The target is a DUF6385 domain-containing protein from Sporomusa.

Target sequence: ADTALPISAATITPISASTALPISASAALPISATTITPISADTALPITTNGELLPVSVSLATTDVVFPSLTGITNGGPGFERQVLGLGQWTYGVVNASPSPNNAITYLQISPDGNNWIKDGATYTIAYNGTAALVAGVFLKYARVYYYAQDATNSAVTLNVFFQGNTVG

Starting minibinder sequence: SSESELRERMMREALEEFLRFVEKNQPGFDAADRRLMEAYREELVKQIEEDPPERAKRAFLRQVKNQVANILKAKRIAEAKARQ

The two are predicted to dock like this:
């Protein structure tokens, strides 16, 4: 029966030979190599200390939010806020899902502190059954959509609002 | 932790204030409005988790109050049109 040969690193007498030291075992030798733990993907990620750049891949964190439907819009107001500071790119999608013909007027607002808001970008007239995408031209901490009905007198608008983004700009 | 305890307390206070507000306005709501208020409640919970909790509570409740006012005004408009 073969037994594993214990090799102690506390012994400082080196084993030196001009040829490979023969090792024999009847079972697989346990070899621990945390340095050969596979790095995911078919392309290896070599790590070196000789000045070469380390190739890395960027993992996207994404966000996909569906807000509660905004019904009954006539005079409207500001929508639900999002903190966008940790996102590299993001977009509000706004769908005019009104039960009868009426357009929605919308625009993006952004804020550095959640209290002081400015309009950023174009004002959109979203046709009945239409959709618009709203993006910021300036990077600030908070974002929201401001909205109201084009005809606030005779019918109300329903908006379905989506927010989508990721951490890479 | 004390931050976790603050966030839980703010959550309870926000939900209580939300429920009182919905109850106060419930006579004007139909079944669809009540389902929508439940969706708003779920969004409140998410907002408090993402921001400093006092700010998140204040901003969300202001938005919900504005939206309820919109809904009630739209119902008055629809009722007035039906009588024409």
């Amino acid at each position: 029966a073969d037994t594993a040969l214990p090799i102690s690193a506390a012994t400082i007498t080196p084993i030196s030979a001009s040829t490979a030291l023969p090792i024999s075992a009847s079972a697989a030798l346990p070899i621990s190599a945390t340095t050969i733990t596979p790095i995911s993907a078919d392309t290896a990620l070599p790590i070196t200390t000789n000045g070469e750049l380390l190739p890395v891949s960027v993992s996207l964190a994404t966000t996909d939010v569906v807000f509660p439907s905004l019904t009954g819009i006539t005079n409207g107001g500001p929508g639900f806020e999002r903190q966008v500071l940790g996102l590299g790119q993001w977009t509000y999608g706004v769908v005019n899902a009104s039960p009868s013909p009426n357009n929605a007027i919308t625009y993006l607002q952004i804020s550095p502190d959640g209290n002081n808001w400015i309009k950023d970008g174009a004002t959109y007239t979203i046709a009945y059954n239409g959709t618009a995408a709203l993006v910021a031209g300036v990077f600030l901490k908070y974002a929201r959509v401001y909205y109201y009905a084009q005809d606030a007198t005779n019918s109300a608008v329903t908006l379905n609002v989506f927010f989508q983004g990721n951490t890479v700009g | 932790s004390s931050e976790s305890e603050l966030r839980e307390r703010m959550m309870r206070e926000a939900l209580e204030e939300f429920l009182r507000f919905v109850e106060k306005n419930q006579p004007g709501f139909d079944a669809a409005d009540r389902r929508l208020m439940e969706a708003y409640r779920e969004e409140l919970v998410k907002q408090i988790e993402e921001d400093p909790p006092e700010r998140a509570k204040r901003a969300f409740l202001r938005q919900v109050k504005n939206q309820v006012a919109n809904i009630l005004k739209a119902k008055r408009i629809a009722e007035a049109k039906a009588r024409q």

All structures and binding effects here are predictions from computer-modelled interfaces, not measurements.

A56L is predicted to make the binder less potent than the parent sequence, initially the starting design. Neither Ala56 nor Leu56, in the binder's third helix, keeps steady contact with the target, so the contacts do not explain the loss.

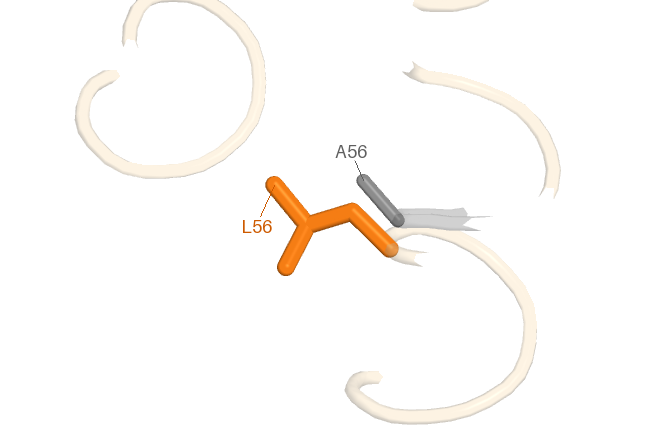
A56L, with no target residue close enough to draw; close-ups show old side chains in gray, new ones in orange and target residues in blue. Here and below, any dashes link polar atoms that lie close in one sampled model; the text goes by what most predictions agree on, which may be fewer bonds.

Predicted binding after Y40F, D51P, R55K and Q63E is far worse than that of the parent sequence. The mutant cannot be placed reliably on the target. Previously, the binder's Tyr40 lay against target Pro68 and Phe80, Arg55 formed a salt bridge with target Glu81, and Gln63 hydrogen-bonded to target Tyr147 and the Pro78 backbone. With several contacts altered together, no single mutation can be blamed.

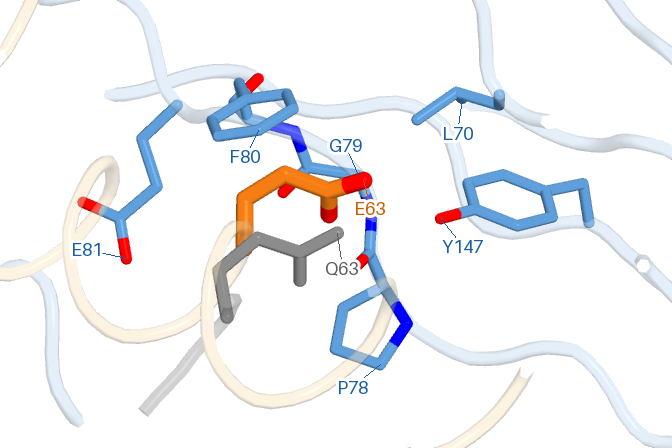
Q63E, overlaid on the parent's pose, near target Pro78, Phe80 and Tyr147.

For the R55T mutant, the modelled interface binds worse. Besides pairing with target Glu81, the binder's Arg55 hydrogen-bonds to the target's Gly114 backbone and rests against its Tyr142. Threonine only grazes Tyr142, and is probably too short, as well as lacking the charge, to do the same job.

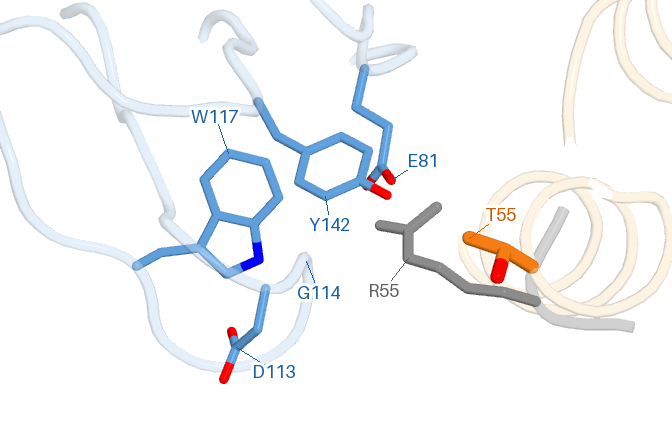
R55T beside target Glu81, Gly114 and Tyr142.

Together, Q63K and N70K appear highly detrimental to predicted binding, and no dependable bound structure emerges. The original third-helix amides hydrogen-bond to the target's backbone, Gln63 at Pro78 and Asn70 at Gly76. Lysine cannot accept hydrogen bonds and brings a charge that is costly to bury, which may matter at either site.

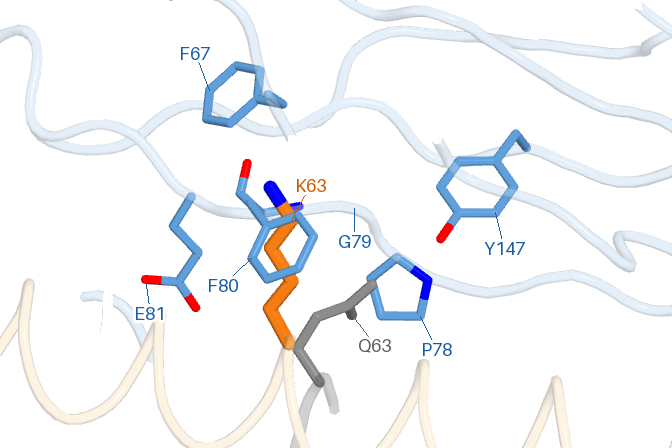
Q63K, overlaid on the parent's pose, near target Pro78, Phe80 and Tyr147.

A32E with K73R is expected to leave the binder about as potent as the parent sequence, which is retained. Binder position 32 has no steady target contact either way. Lys73 lies against target Thr74 and hydrogen-bonds to Asn75; arginine swaps those roles and also reaches the target's Ala152 backbone. Either long, basic side chain seems to suit this polar loop.

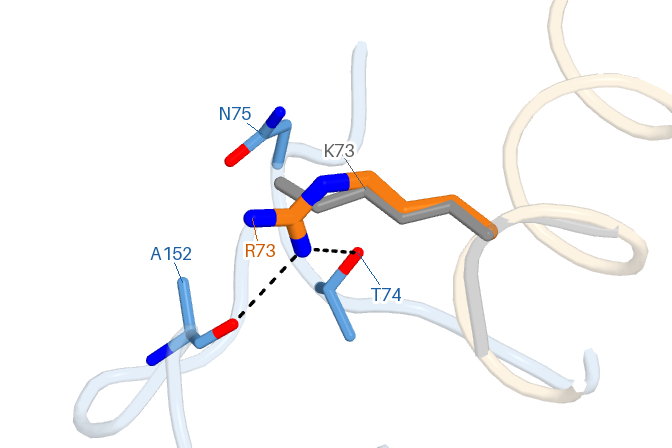
K73R beside target Thr74, Asn75 and Ala152.

With Y40K, E43T, D51N and F60Y, computed binding is far poorer than the parent's, and the binder's placement becomes uncertain. Its Tyr40, Glu43 and Phe60 all leaned on target Phe80, the first two on Pro68 as well. Shorter or more polar replacements may cover this hydrophobic patch poorly, though their separate effects are unknown.

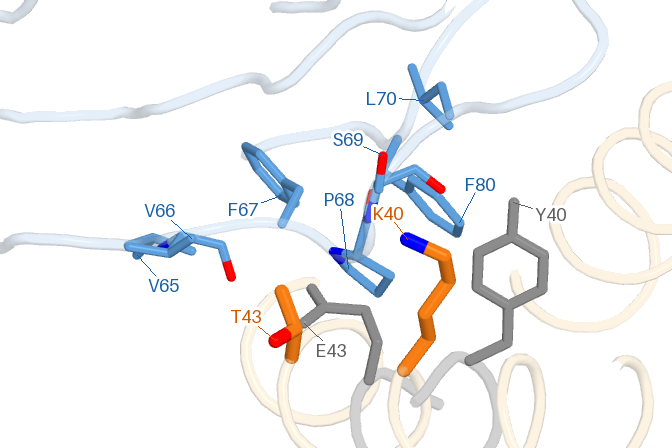
Y40K and E43T, overlaid on the parent's pose, near target Pro68 and Phe80.

The A74E mutant's interface is predicted to bind far worse. Ala74, in the binder's third helix, sits against target Gly72, whereas glutamate only brushes Gly72 and Ala156. The binder's Asn70 also loses its hold on target Gly76. Glycine lets a helix approach closely, and a larger, charged side chain probably disturbs that fit.

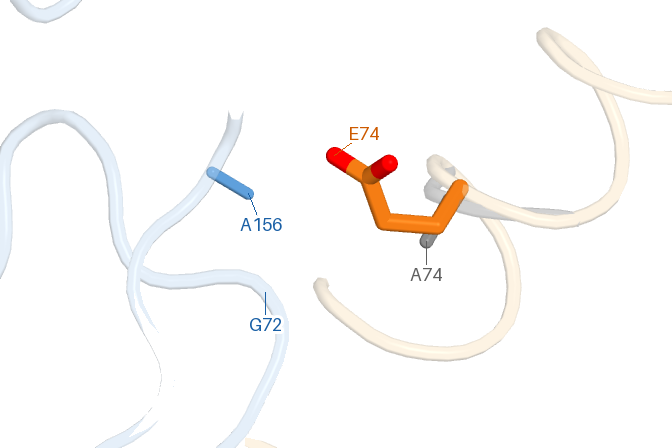
A74E near target Gly72 and Ala156, with the parent overlaid on the mutant's pose.

The combination of R55M, A59R, F60Y and K73N looks very harmful to predicted binding. No trustworthy arrangement is found for the complex. Methionine cannot reproduce the salt bridge from binder Arg55 to target Glu81, a plausible cost, but the mutations also alter side chains touching target Phe80, Thr74 and Asn75.

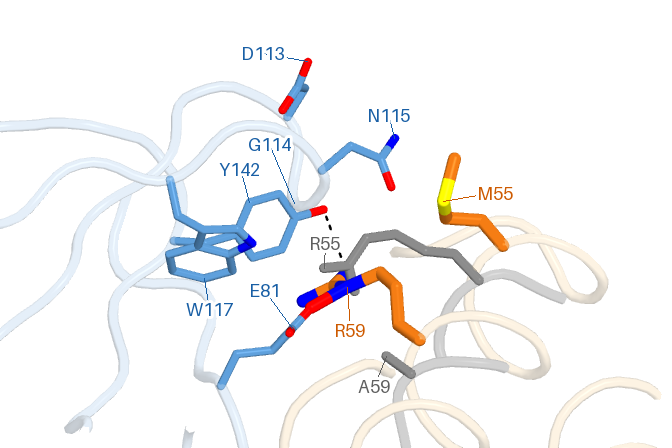
R55M and A59R near target Glu81, Gly114 and Tyr142.

L36K with F60Y is predicted to render the binder much less potent, again without a convincing binding mode. The binder's Leu36 only skimmed target Pro68, Ser69 and Thr71, while Phe60 met target Phe80. All three mutants containing F60Y fare badly, which casts suspicion on the added hydroxyl, but none isolates it.

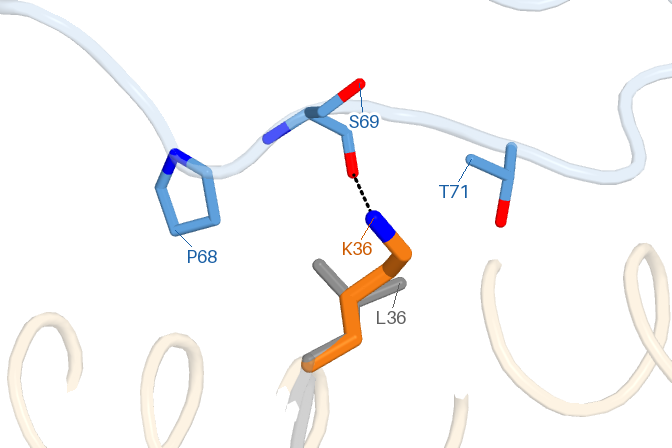
L36K near target Pro68, Ser69 and Thr71.

Modelled binding after E43M and N70D is better than that of the parent sequence. Met43, in the binder's second helix, keeps glutamate's contacts with target Pro68 and Phe80 and adds Phe67, putting a nonpolar chain on a nonpolar surface. Where binder Asn70 hydrogen-bonded only to the target's Gly76 backbone, Asp70 engages the backbone of Thr74, Asn75 and Gly76, plus the Thr74 side chain. A carboxylate is well suited to gathering a loop's NH groups. Either mutation or both may be responsible, and both enter the parent sequence.

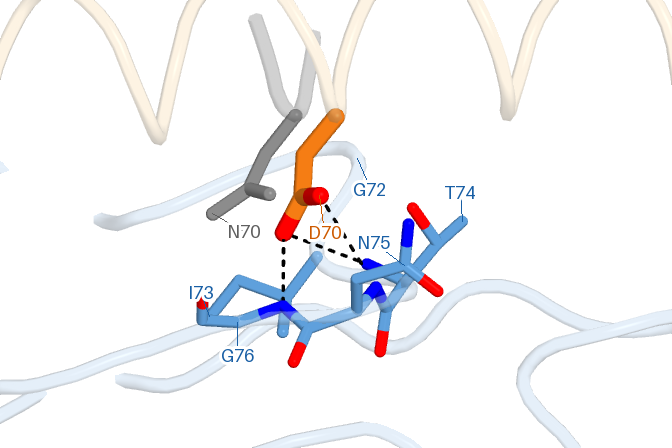
N70D beside the target's Gly72 to Gly76 segment.

For the I77L mutant, the interface is computed to bind less well. The binder's Ile77 rests on target Thr153 and Asn154; leucine keeps both and adds Ser155. Touching more residues need not mean fitting better, and isoleucine's branching may match this loop more closely.

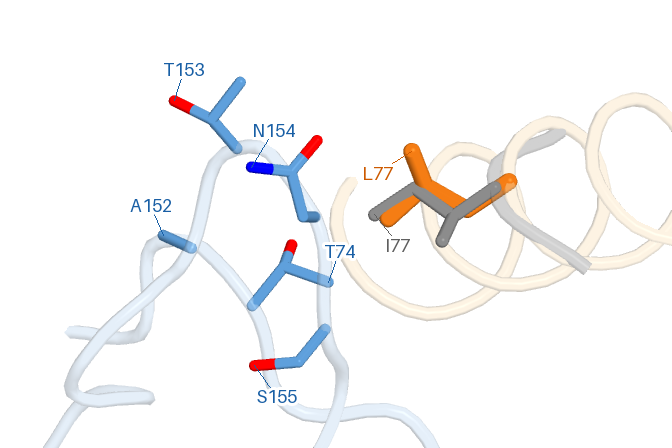
I77L beside target Thr153, Asn154 and Ser155.

D70R and K73P together appear severely damaging to predicted binding, leaving the docking unresolved. Arginine cannot accept the hydrogen bonds that binder Asp70 draws from the target's Thr74 to Gly76 loop. Proline removes the lysine that bonded to target Asn75 and Ala152, and may kink the third helix. Either could account for the result.

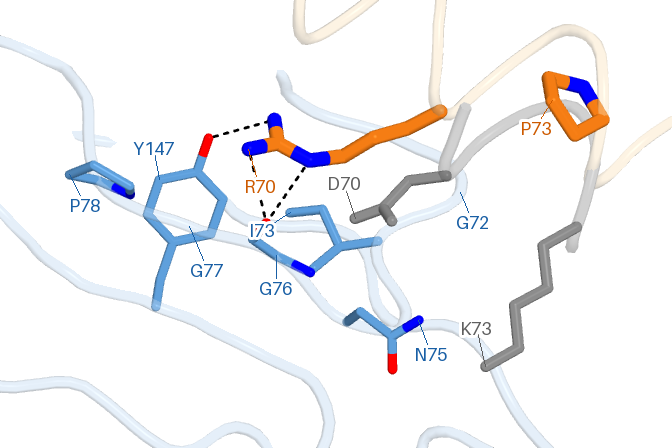
D70R and K73P near target Ile73, Asn75 and Gly76.

R55E with F60Q is expected to make the binder far less potent. Binder Glu55 replaces the salt-bridge partner of target Glu81 with a like charge and only grazes target Asn115. Gln60 gives up the contact with target Phe80, and the bridge from binder Glu50 to target Arg82 also disappears. Charge repulsion is a likely contributor, though it is not tested alone.

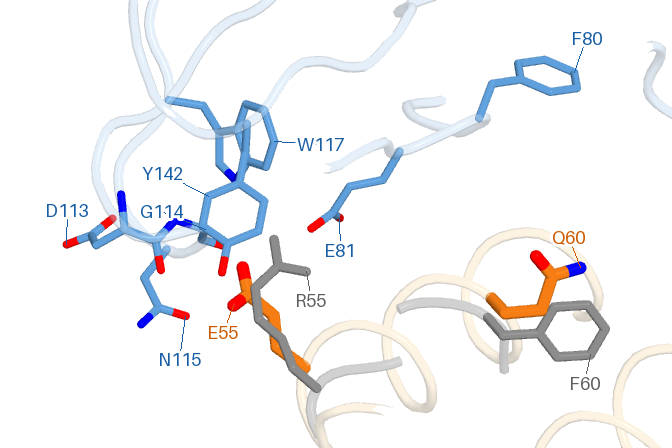
R55E and F60Q near target Phe80, Glu81 and Asn115.

Predicted binding after Q63M surpasses that of the parent sequence, so the mutation is kept. Binder Met63 still lies against target Gly79 and Phe80, but gives up glutamine's hydrogen bond to target Tyr147. This suggests that nonpolar packing is worth more here than that bond, and it fits the poor showing of mutants carrying Glu63 or Lys63.

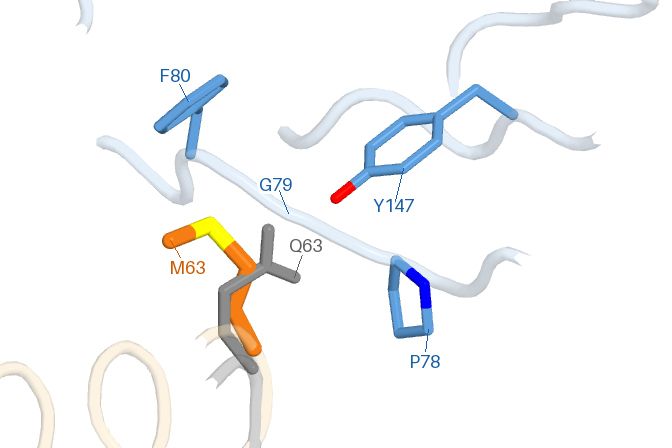
Q63M beside target Gly79, Phe80 and Tyr147.

For the mutant with Q26A, A39E, Y40L and E79R, the modelled interface binds better, and all four join the parent sequence. Binder positions 26 and 79 make no steady target contact. Glu39 and Leu40 touch target Pro68 as their predecessors did, while Tyr40's hydrogen bond to the target's Ser69 backbone is lost, as is binder Phe60's contact with target Phe80. These contacts do not explain the gain, and no one mutation can be credited.

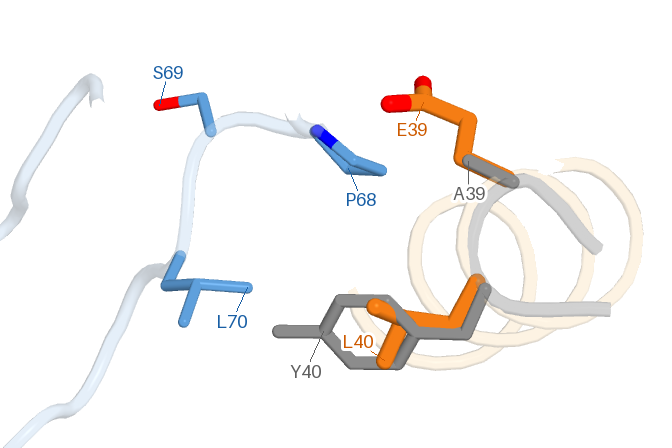
Y40L and A39E near target Pro68, Ser69 and Leu70.

L36F appears detrimental to predicted binding. The binder's Leu36 only skims target Pro68 through Thr71, whereas phenylalanine presses on Pro68 and Leu70. Binder Phe60 regains target Phe80, but Met43 loses target Val65 and Pro52 loses target Gln83. The bulkier ring may shift the binder at its neighbours' expense.

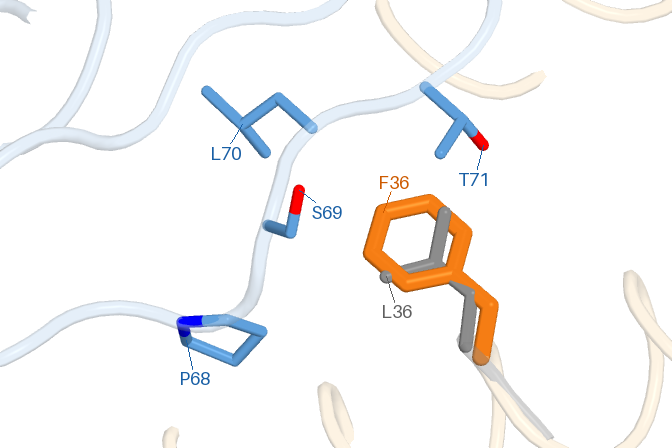
L36F beside target Pro68, Ser69, Leu70 and Thr71.

The best design overall carries Q26A, A39E, Y40L, E43M, Q63M, N70D and E79R. It has a confidently modelled interface and is predicted to bind far better than the starting design.

Final sequence: SSESELRERMMREALEEFLRFVEKNAPGFDAADRRLMEELREMLVKQIEEDPPERAKRAFLRMVKNQVADILKAKRIARAKARQ

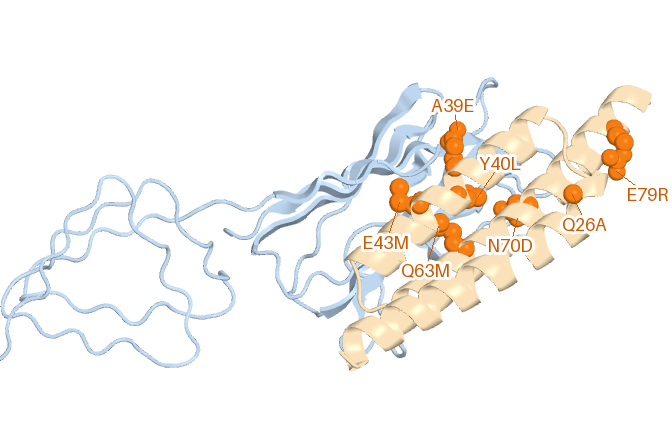
The final complex, with the target in pale blue, the binder in pale orange and side chains that differ from the start as orange spheres.

Against this target, the predictions favor nonpolar cover for its hydrophobic surface: binder Met63 on target Gly79 and Phe80 and, on the evidence of combined mutations, Met43 and Leu40 around target Pro68. They also favor precise polar partners, with binder Arg55 reaching target Glu81 and Gly114, Asp70 accepting hydrogen bonds from the target's Thr74 to Gly76 loop, and lysine or arginine at 73 alongside. Where shape seems to matter, they prefer a small alanine at binder position 74 against target Gly72, and isoleucine at 77 against target Thr153 and Asn154.

The predictions disfavor threonine at binder position 55, glutamate at 74, leucine at 56 or 77, and phenylalanine at 36. Less certainly, since these appear only in combinations, they argue against an acid at 55, charges at 63, basic residues at 70, proline at 73 and replacing Phe60 with something more polar.